# Tuning a nanobody against small nuclear ribonucleoprotein G

The target is small nuclear ribonucleoprotein G from Ustilaginomycotina: MAKVSQPELKRFLDKRIAVNIQGGRKIQGTLRGFDMFLNLVVDEAIEQVHPEAGNPNVWQDGDRCGTVVVRGNSVTSLEALENVKTR

Starting nanobody, numbered sequentially along its chain: EVQVVESGGGLVQPGGSLRLSCAASGFTGPPANTLWGWYRQAPGNQHERVAIIFGNGGTHYPDSVKGRFTISRDNAKNTGYLQMNSLKSEDTAVYYCATAGMYDEEIFLFYWGQGTQVTVSS

Predicted structure:
């Protein structure tokens, strides 16, 4: 998994994204803002959980967290859940 | 107890201006006032992000308010502000302020105020 640079983050504004977080956490939500350190404001955030032990590639919705700020130091990667348009 | 309190809402004519203020208190450590947000909700609509300001001064606005609204803050007073210019009837909504506070080592939560009504009408 690779970190996303600031110019790439602009393409994700107002899109549903998945944020992979250190320690094996994952949040899905809508990206509403970011800074140069990759701190992220995510609306309608839902933490993801593994429904079954032993399968790290299977995720399902867990707790609804509302609007959260993910610390940039903790972000391991970002994924678009919607198609993003090129300019 | 953490409290977030908005003020400055009211009735204004189209083309007018308002300045909203947001005071935060009750944090149990150094003020966690580096990130502020303003959201709004009109009847029949979902909450809409209006402005965000990060600790390093970075800002985000939707196209609907860009150029008309300016978010700012005063860290010494633990206060956030939203300057709203060239107001339109479409800006009528309840405006909510938020500031981020620590939740765990990876994630901060927004602490929200109760909202202040802004009405733009002739």
């Amino acid at each position: 998994m690779a970190k996303v640079s600031q110019p790439e983050l602009k393409r994700f504004l107002d899109k549903r994204i998945a944020v992979n977080i250190q320690g094996g956490r994952k949040i899905q939500g809508t990206l509403r803002g970011f800074d140069m350190f990759l701190n992220l404001v995510v609306d309608e955030a839902i933490e993801q959980v593994h429904p079954e032990a032993g399968n790290p590639n299977v995720w399902q919705d867990g707790d609804r967290c509302g609007t959260v700020v993910v610390r940039g130091n903790s972000v391991t990667s970002l994924e678009a859940l919607e198609n993003v348009k090129t300019r | 107890e953490v409290q977030v309190v908005e003020s400055g809402g009211g009735l204004v004519q189209p083309g007018g201006s308002l300045r909203l203020s947001c005071a935060a208190s009750g944090f149990t450590g150094p003020p966690a006032n580096t990130l502020w947000g303003w959201y709004r909700q009109a009847p029949g609509n979902q909450h809409e992000r209006v402005a965000i300001i990060f600790g390093n001064g970075g800002t985000h606005y939707p196209d609907s308010v860009k150029g008309r609204f300016t978010i700012s803050r005063d860290n010494a007073k633990n206060t956030g502000y939203l300057q709203m210019n060239s107001l339109k009837s479409e800006d009528t909504a309840v405006y909510y302020c938020a500031t981020a506070g620590m939740y765990d080592e990876e994630i901060f939560l927004f602490y929200w105020g109760q909202g202040t009504q802004v009405t733009v009408s002739s």

All structures and binding outcomes here are computed rather than measured.

## Variant 1

Problem: Is changing the binder's phenylalanine 54 to methionine and glutamate 106 to serine likely to harm binding?

Solution: Yes, it is likely harmful. In CDR2, Phe54 lies against target Gly33, Phe34, Asp35, Asn39 and Val41. In CDR3, Glu106 forms a salt bridge with target Arg25. The variant cannot be placed reliably on the target, and losing either the ring or the charge could be responsible.

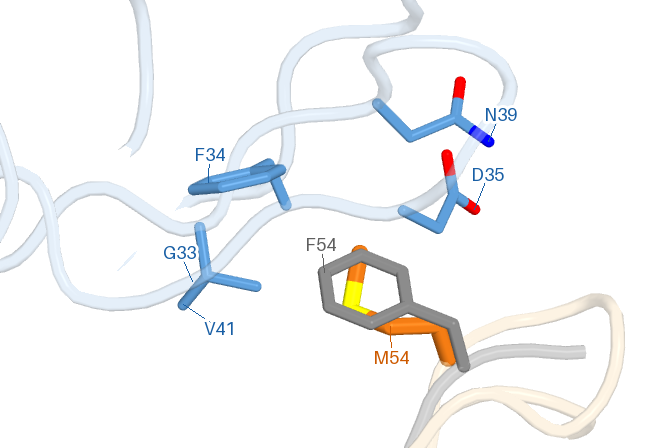
Phenylalanine 54 (gray) to methionine (orange), with target Gly33, Phe34, Asp35, Asn39 and Val41 in blue. These views use one predicted model apiece and draw its polar contacts as dashes; the discussion ignores those that don't recur across predictions.

## Variant 2

Problem: Weaker or stronger: the binder with phenylalanine 54 to valine and histidine 60 to isoleucine?

Solution: Much weaker, by prediction. His60, also in CDR2, touches target Leu13, Gly33 and Phe34 and hydrogen-bonds to the Phe34 backbone. Two rings facing one target strand give way to branched side chains that may cover it poorly, though the modelled complex is too uncertain to show this. The starting design remains the template.

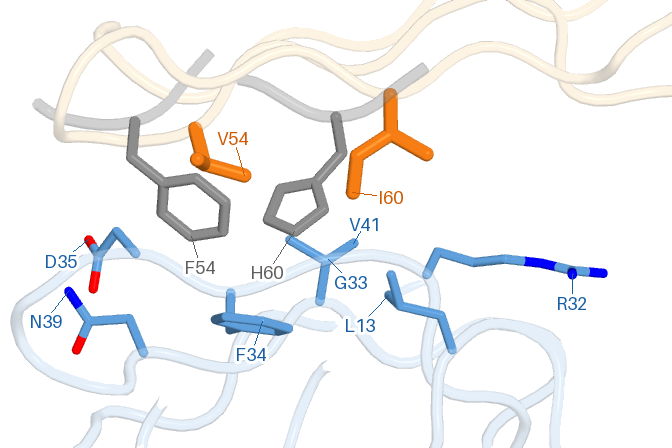
Phenylalanine 54 to valine and histidine 60 to isoleucine, near target Leu13, Gly33, Phe34 and Val41.

## Variant 3

Problem: I'm deciding whether to order the variant with phenylalanine 108 to glutamate. Does it bind better or worse than the template?

Solution: Far better in the prediction, and it becomes the template. This CDR3 position keeps its backbone hydrogen bond with target Val69 but stops packing against target Arg71. Binder Glu105 also loses its bond to Arg71. These losses do not explain the gain; perhaps an acid suits the positively charged surroundings better than a hydrophobic ring, even without a salt bridge.

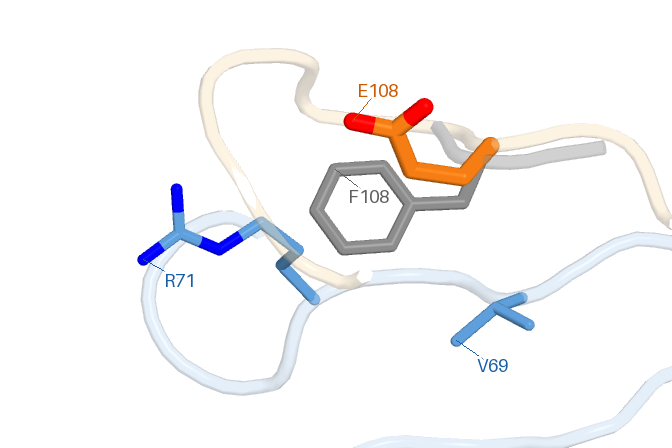
Phenylalanine 108 to glutamate, beside target Val69 and Arg71.

## Variant 4

Problem: Are glycine 58 to threonine and leucine 109 to proline likely to harm binding?

Solution: No, they are likely beneficial, and both join the template. Thr58 in CDR2 reaches target Asp35, where glycine has no lasting contact. Pro109 in CDR3, like the leucine, only grazes target Thr67 and Val68, but may stiffen the loop. Either substitution could account for the improvement.

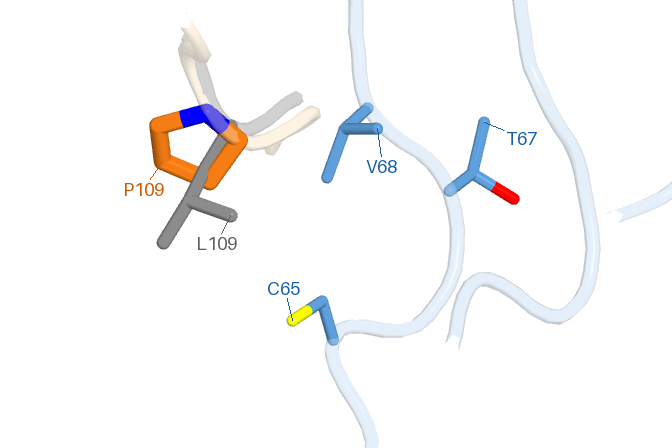
Leucine 109 to proline, with target Cys65, Thr67 and Val68.

## Variant 5

Problem: Weaker or stronger: the binder with alanine 100 to valine and phenylalanine 110 to threonine, both in CDR3?

Solution: Predicted binding is much weaker. Phe110 covers target Val41, Thr67, Val68 and Val69, whereas threonine reaches only Thr67. Val100 now packs against target Val69, while binder Leu35 and Met102 lose contact with it. Uncovering this largely hydrophobic patch and crowding it are both plausible causes.

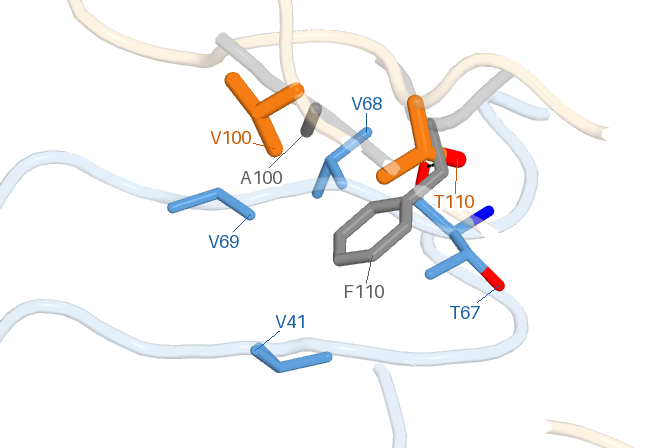
Phenylalanine 110 to threonine and alanine 100 to valine, with target Val41, Thr67, Val68 and Val69.

## Variant 6

Problem: If I order the variant with asparagine 56 to threonine, should I expect better or worse binding?

Solution: Neither; expect about the same. Asn56 in CDR2 only brushes target Asp35, Met36 and Phe37. Threonine, with its methyl group, settles against Phe37, but this small contact apparently adds little. The template keeps asparagine.

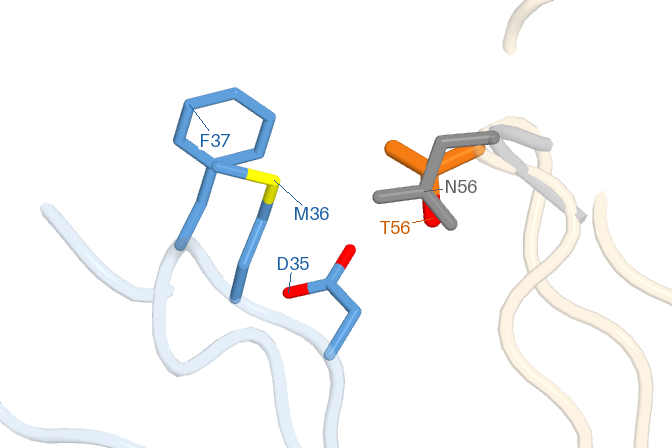
Asparagine 56 to threonine, near target Asp35, Met36 and Phe37.

## Variant 7

Problem: Is alanine 100 to valine, on its own, likely to harm binding?

Solution: Yes, it is likely very harmful. Alanine scarcely reaches target Val69, while valine presses against it. However, binder Met102 loses target Asn39 and Val69, and binder Phe110 loses target Val68. The added bulk seems to displace useful neighbours. Variant 5 therefore cannot tell us how much Phe110 matters.

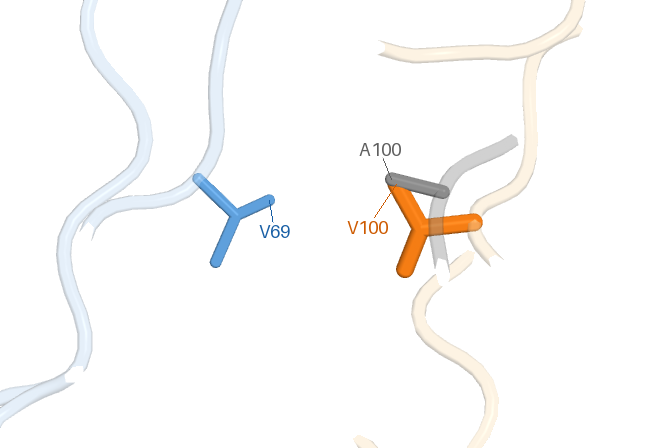
Alanine 100 to valine, beside target Val69.

## Variant 8

Problem: Weaker or stronger: the binder with histidine 60 to isoleucine?

Solution: Neither, as modelled, so the template stands. Isoleucine keeps target Gly33 but gives up Leu13 and Phe34, including the hydrogen bond. Binder Arg49 is no longer close to the like charge of target Arg32, which may compensate. This points to valine 54 as the trouble in variant 2, although the template differs.

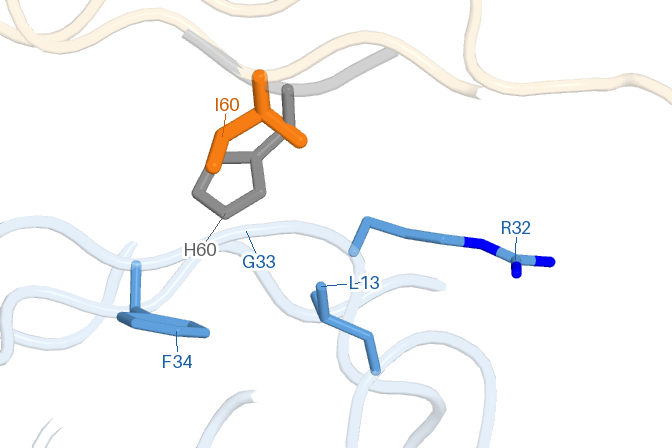
Histidine 60 to isoleucine, with target Leu13, Arg32, Gly33 and Phe34.

## Variant 9

Problem: I'm considering phenylalanine 54 to threonine with asparagine 56 to arginine. Is that better or worse than the template?

Solution: Far worse; predicted binding drops sharply. Of the ring's five target partners, Thr54 retains only Asp35. Arg56 meets target Phe37, but binder Ile52 loses target Arg32 and binder Met102 loses target Asn39. A small polar residue probably underfills the site at 54, though the arginine may share the blame.

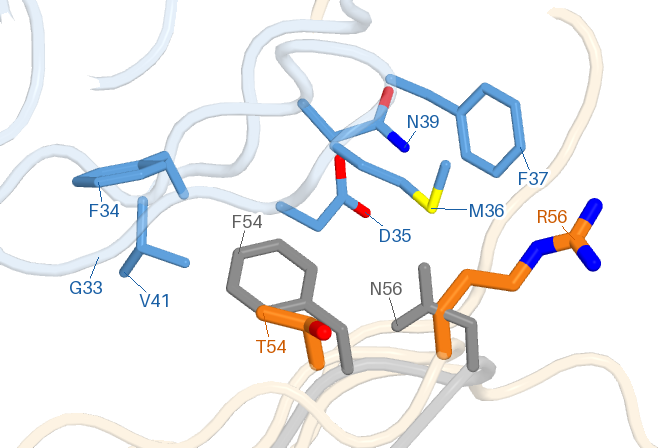
Phenylalanine 54 to threonine and asparagine 56 to arginine, with target Gly33 through Phe37, Asn39 and Val41.

## Variant 10

Problem: Is tyrosine 103 to glutamate likely to harm binding?

Solution: Yes, it is likely harmful. With either residue, this CDR3 position hydrogen-bonds through its backbone to target Arg71, so the contacts leave the drop unexplained. Binder residues 104, 105, 106 and 108 are already acidic, and another negative charge may unsettle the loop.

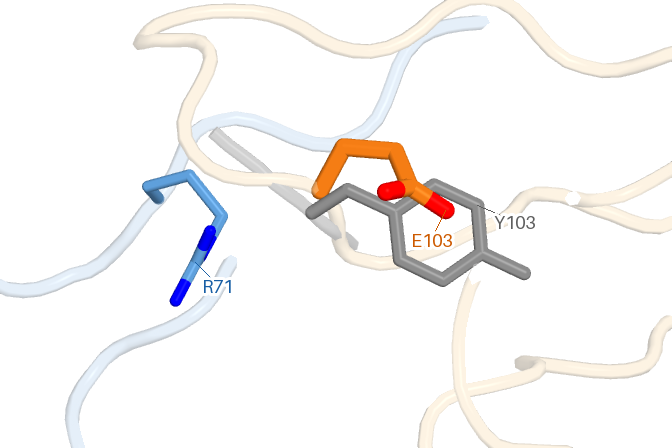
Tyrosine 103 to glutamate, beside target Arg71.

## Variant 11

Problem: Weaker or stronger: the binder with glutamate 105 to tryptophan and glutamate 106 to tryptophan?

Solution: Weaker, by computation. Position 105 only skims target Arg71 either way. Trp106 keeps the backbone bond to Arg71 and the packing against target Ile21 and Ser74, and spreads over Gln22, Gly23 and Arg25. It cannot form the salt bridge with Arg25, however. Extra surface may be a poor trade for that charge pair, though neither substitution is tested alone.

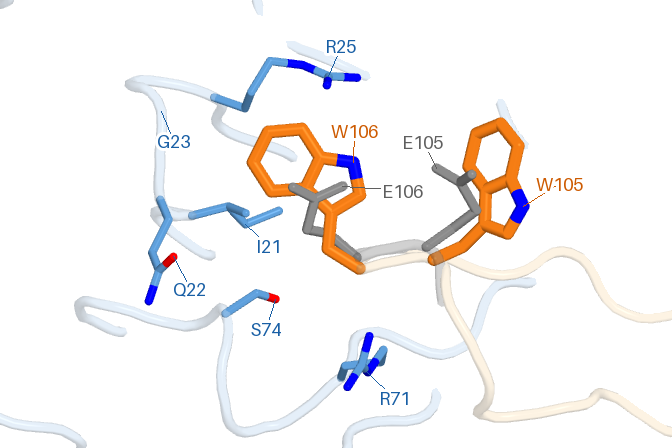
Glutamates 105 and 106 to tryptophan, with target Ile21, Arg25, Arg71 and Ser74.

## Variant 12

Problem: I might order the variant with phenylalanine 54 to tyrosine. Does it bind better or worse than the template?

Solution: Far worse, according to the prediction. Tyrosine keeps all the ring's partners and adds hydrogen bonds to the target backbone at Gly33, Phe34, Asn39 and Val41, so contacts alone do not explain the loss. The hydroxyl may be wedged into too tight a space, or cost more to strip of water than its bonds repay.

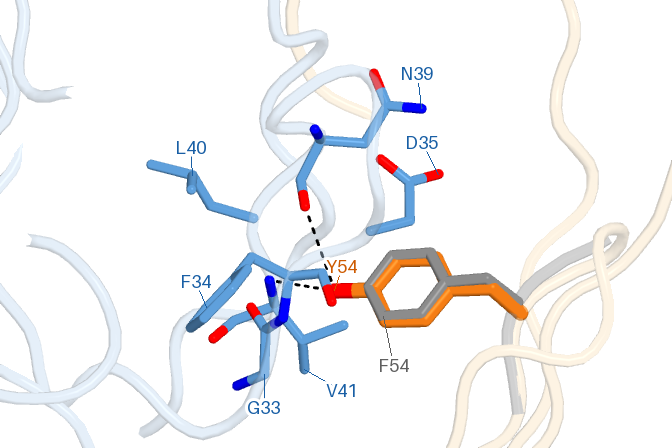
Phenylalanine 54 to tyrosine, among target Gly33, Phe34, Asp35, Asn39, Leu40 and Val41.

## Variant 13

Problem: Are threonine 58 to valine and tyrosine 103 to aspartate likely to harm binding?

Solution: Yes, they are likely harmful. Val58 keeps target Asp35 and adds Met36, while Asp103 keeps the backbone bond to target Arg71. Other contacts form too, although binder Phe110 loses target Val68. The resemblance to variant 10 suggests that replacing Tyr103 with an acid is costly, without clearing the valine.

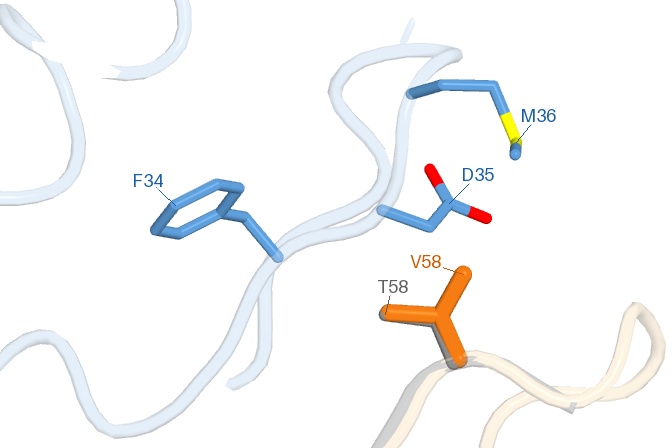
Threonine 58 to valine, near target Phe34, Asp35 and Met36.

## Variant 14

Problem: Weaker or stronger: the binder with asparagine 56 to threonine and glycine 101 to asparagine?

Solution: Stronger in the prediction, and both substitutions enter the template. Thr56 again meets target Phe37. In CDR3, Gly101 grazes target Val69, whereas Asn101 has no stable target contact; the binder's framework Trp112 also leaves target Thr67. Since Thr56 alone is neutral in variant 6, the gain appears to need Asn101. The contacts do not show why, but replacing a flexible glycine may steady the loop.

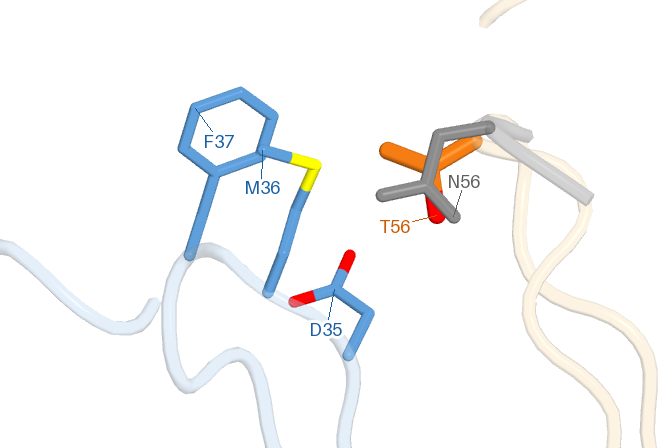
Asparagine 56 to threonine, with target Asp35, Met36 and Phe37.

## Variant 15

Problem: Would a binder with phenylalanine 54 to leucine and histidine 60 to tyrosine be a better or worse one to order?

Solution: Neither; computed binding is about the same, and the template is unchanged. Leu54 holds on to target Phe34, Asp35 and Val41, and Tyr60 reproduces histidine's contacts, including the hydrogen bond. Leucine may supply enough hydrophobic bulk, or the tyrosine may offset a loss.

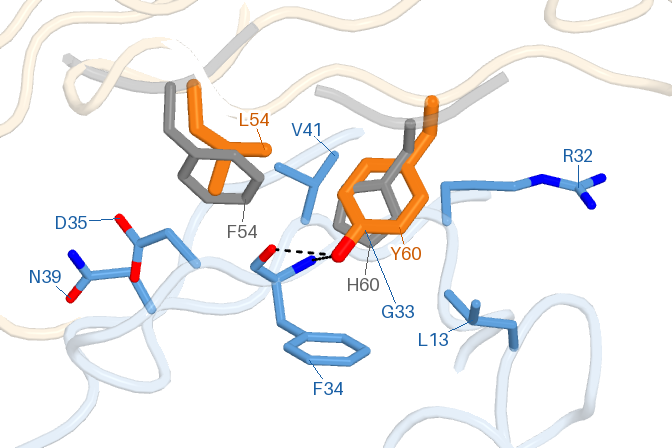
Phenylalanine 54 to leucine and histidine 60 to tyrosine, with target Leu13, Gly33, Phe34, Asp35 and Val41.

## Variant 16

Problem: Are phenylalanine 54 to tyrosine and isoleucine 107 to glutamate likely to harm binding?

Solution: Yes, they are likely very harmful. Ile107 in CDR3 rests against target Ile21, Arg25 and Val68, and no dependable structure emerges for the variant. A charge may fit that partly hydrophobic site poorly, but Tyr54 is already very damaging in variant 12, so the glutamate's share is unknown.

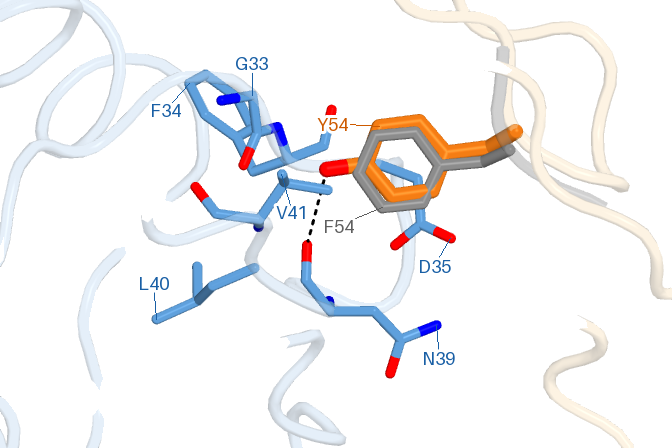
Phenylalanine 54 to tyrosine, beside target Gly33 through Asp35 and Asn39 through Val41.

## What the target wants from a binder

The best design is variant 14, predicted to bind far better than the start. It carries asparagine 56 to threonine, glycine 58 to threonine, glycine 101 to asparagine, phenylalanine 108 to glutamate and leucine 109 to proline.

Final sequence: EVQVVESGGGLVQPGGSLRLSCAASGFTGPPANTLWGWYRQAPGNQHERVAIIFGTGTTHYPDSVKGRFTISRDNAKNTGYLQMNSLKSEDTAVYYCATANMYDEEIEPFYWGQGTQVTVSS

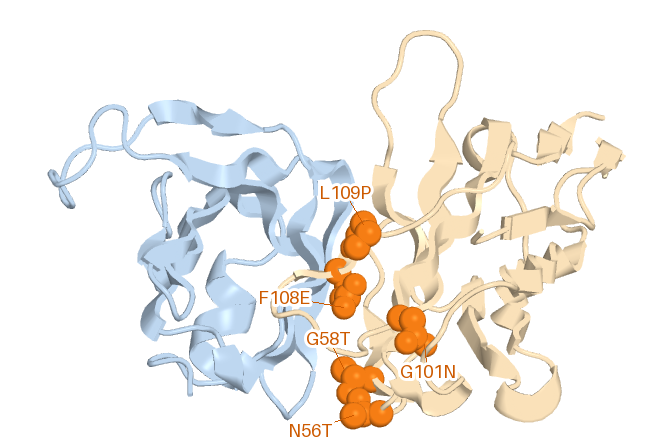
The final complex, with the target pale blue, the binder pale orange and side chains that differ from the start as orange spheres.

In CDR2, the predictions favor a sizeable hydrophobic side chain at 54, against target Phe34, Asp35 and Val41: phenylalanine, or leucine when paired with Tyr60. Position 60 is more forgiving and also accepts isoleucine. Threonines at 56 and 58 meet target Phe37 and Asp35, though each is favored only as part of a pair. From the binder's framework, Tyr39 hydrogen-bonds to target Asp43 and Arg49 forms a salt bridge with target Asp14; neither is varied here.

CDR3 bonds through its backbone to target Thr67, Val69 and Arg71, while binder Met102, Ile107 and Phe110 supply hydrophobic packing and Glu106 pairs with target Arg25. In this loop the predictions favor a small alanine at 100, tyrosine over an acid at 103, and glutamate over phenylalanine at 108. Asn101 and Pro109 may help by shaping the loop.

The predictions argue most clearly against tyrosine at 54 and valine at 100, both of which add contacts yet fare much worse. Methionine, valine or threonine at 54 and replacements for Glu106, Ile107 or Phe110 also deserve caution, though that evidence comes only from paired substitutions.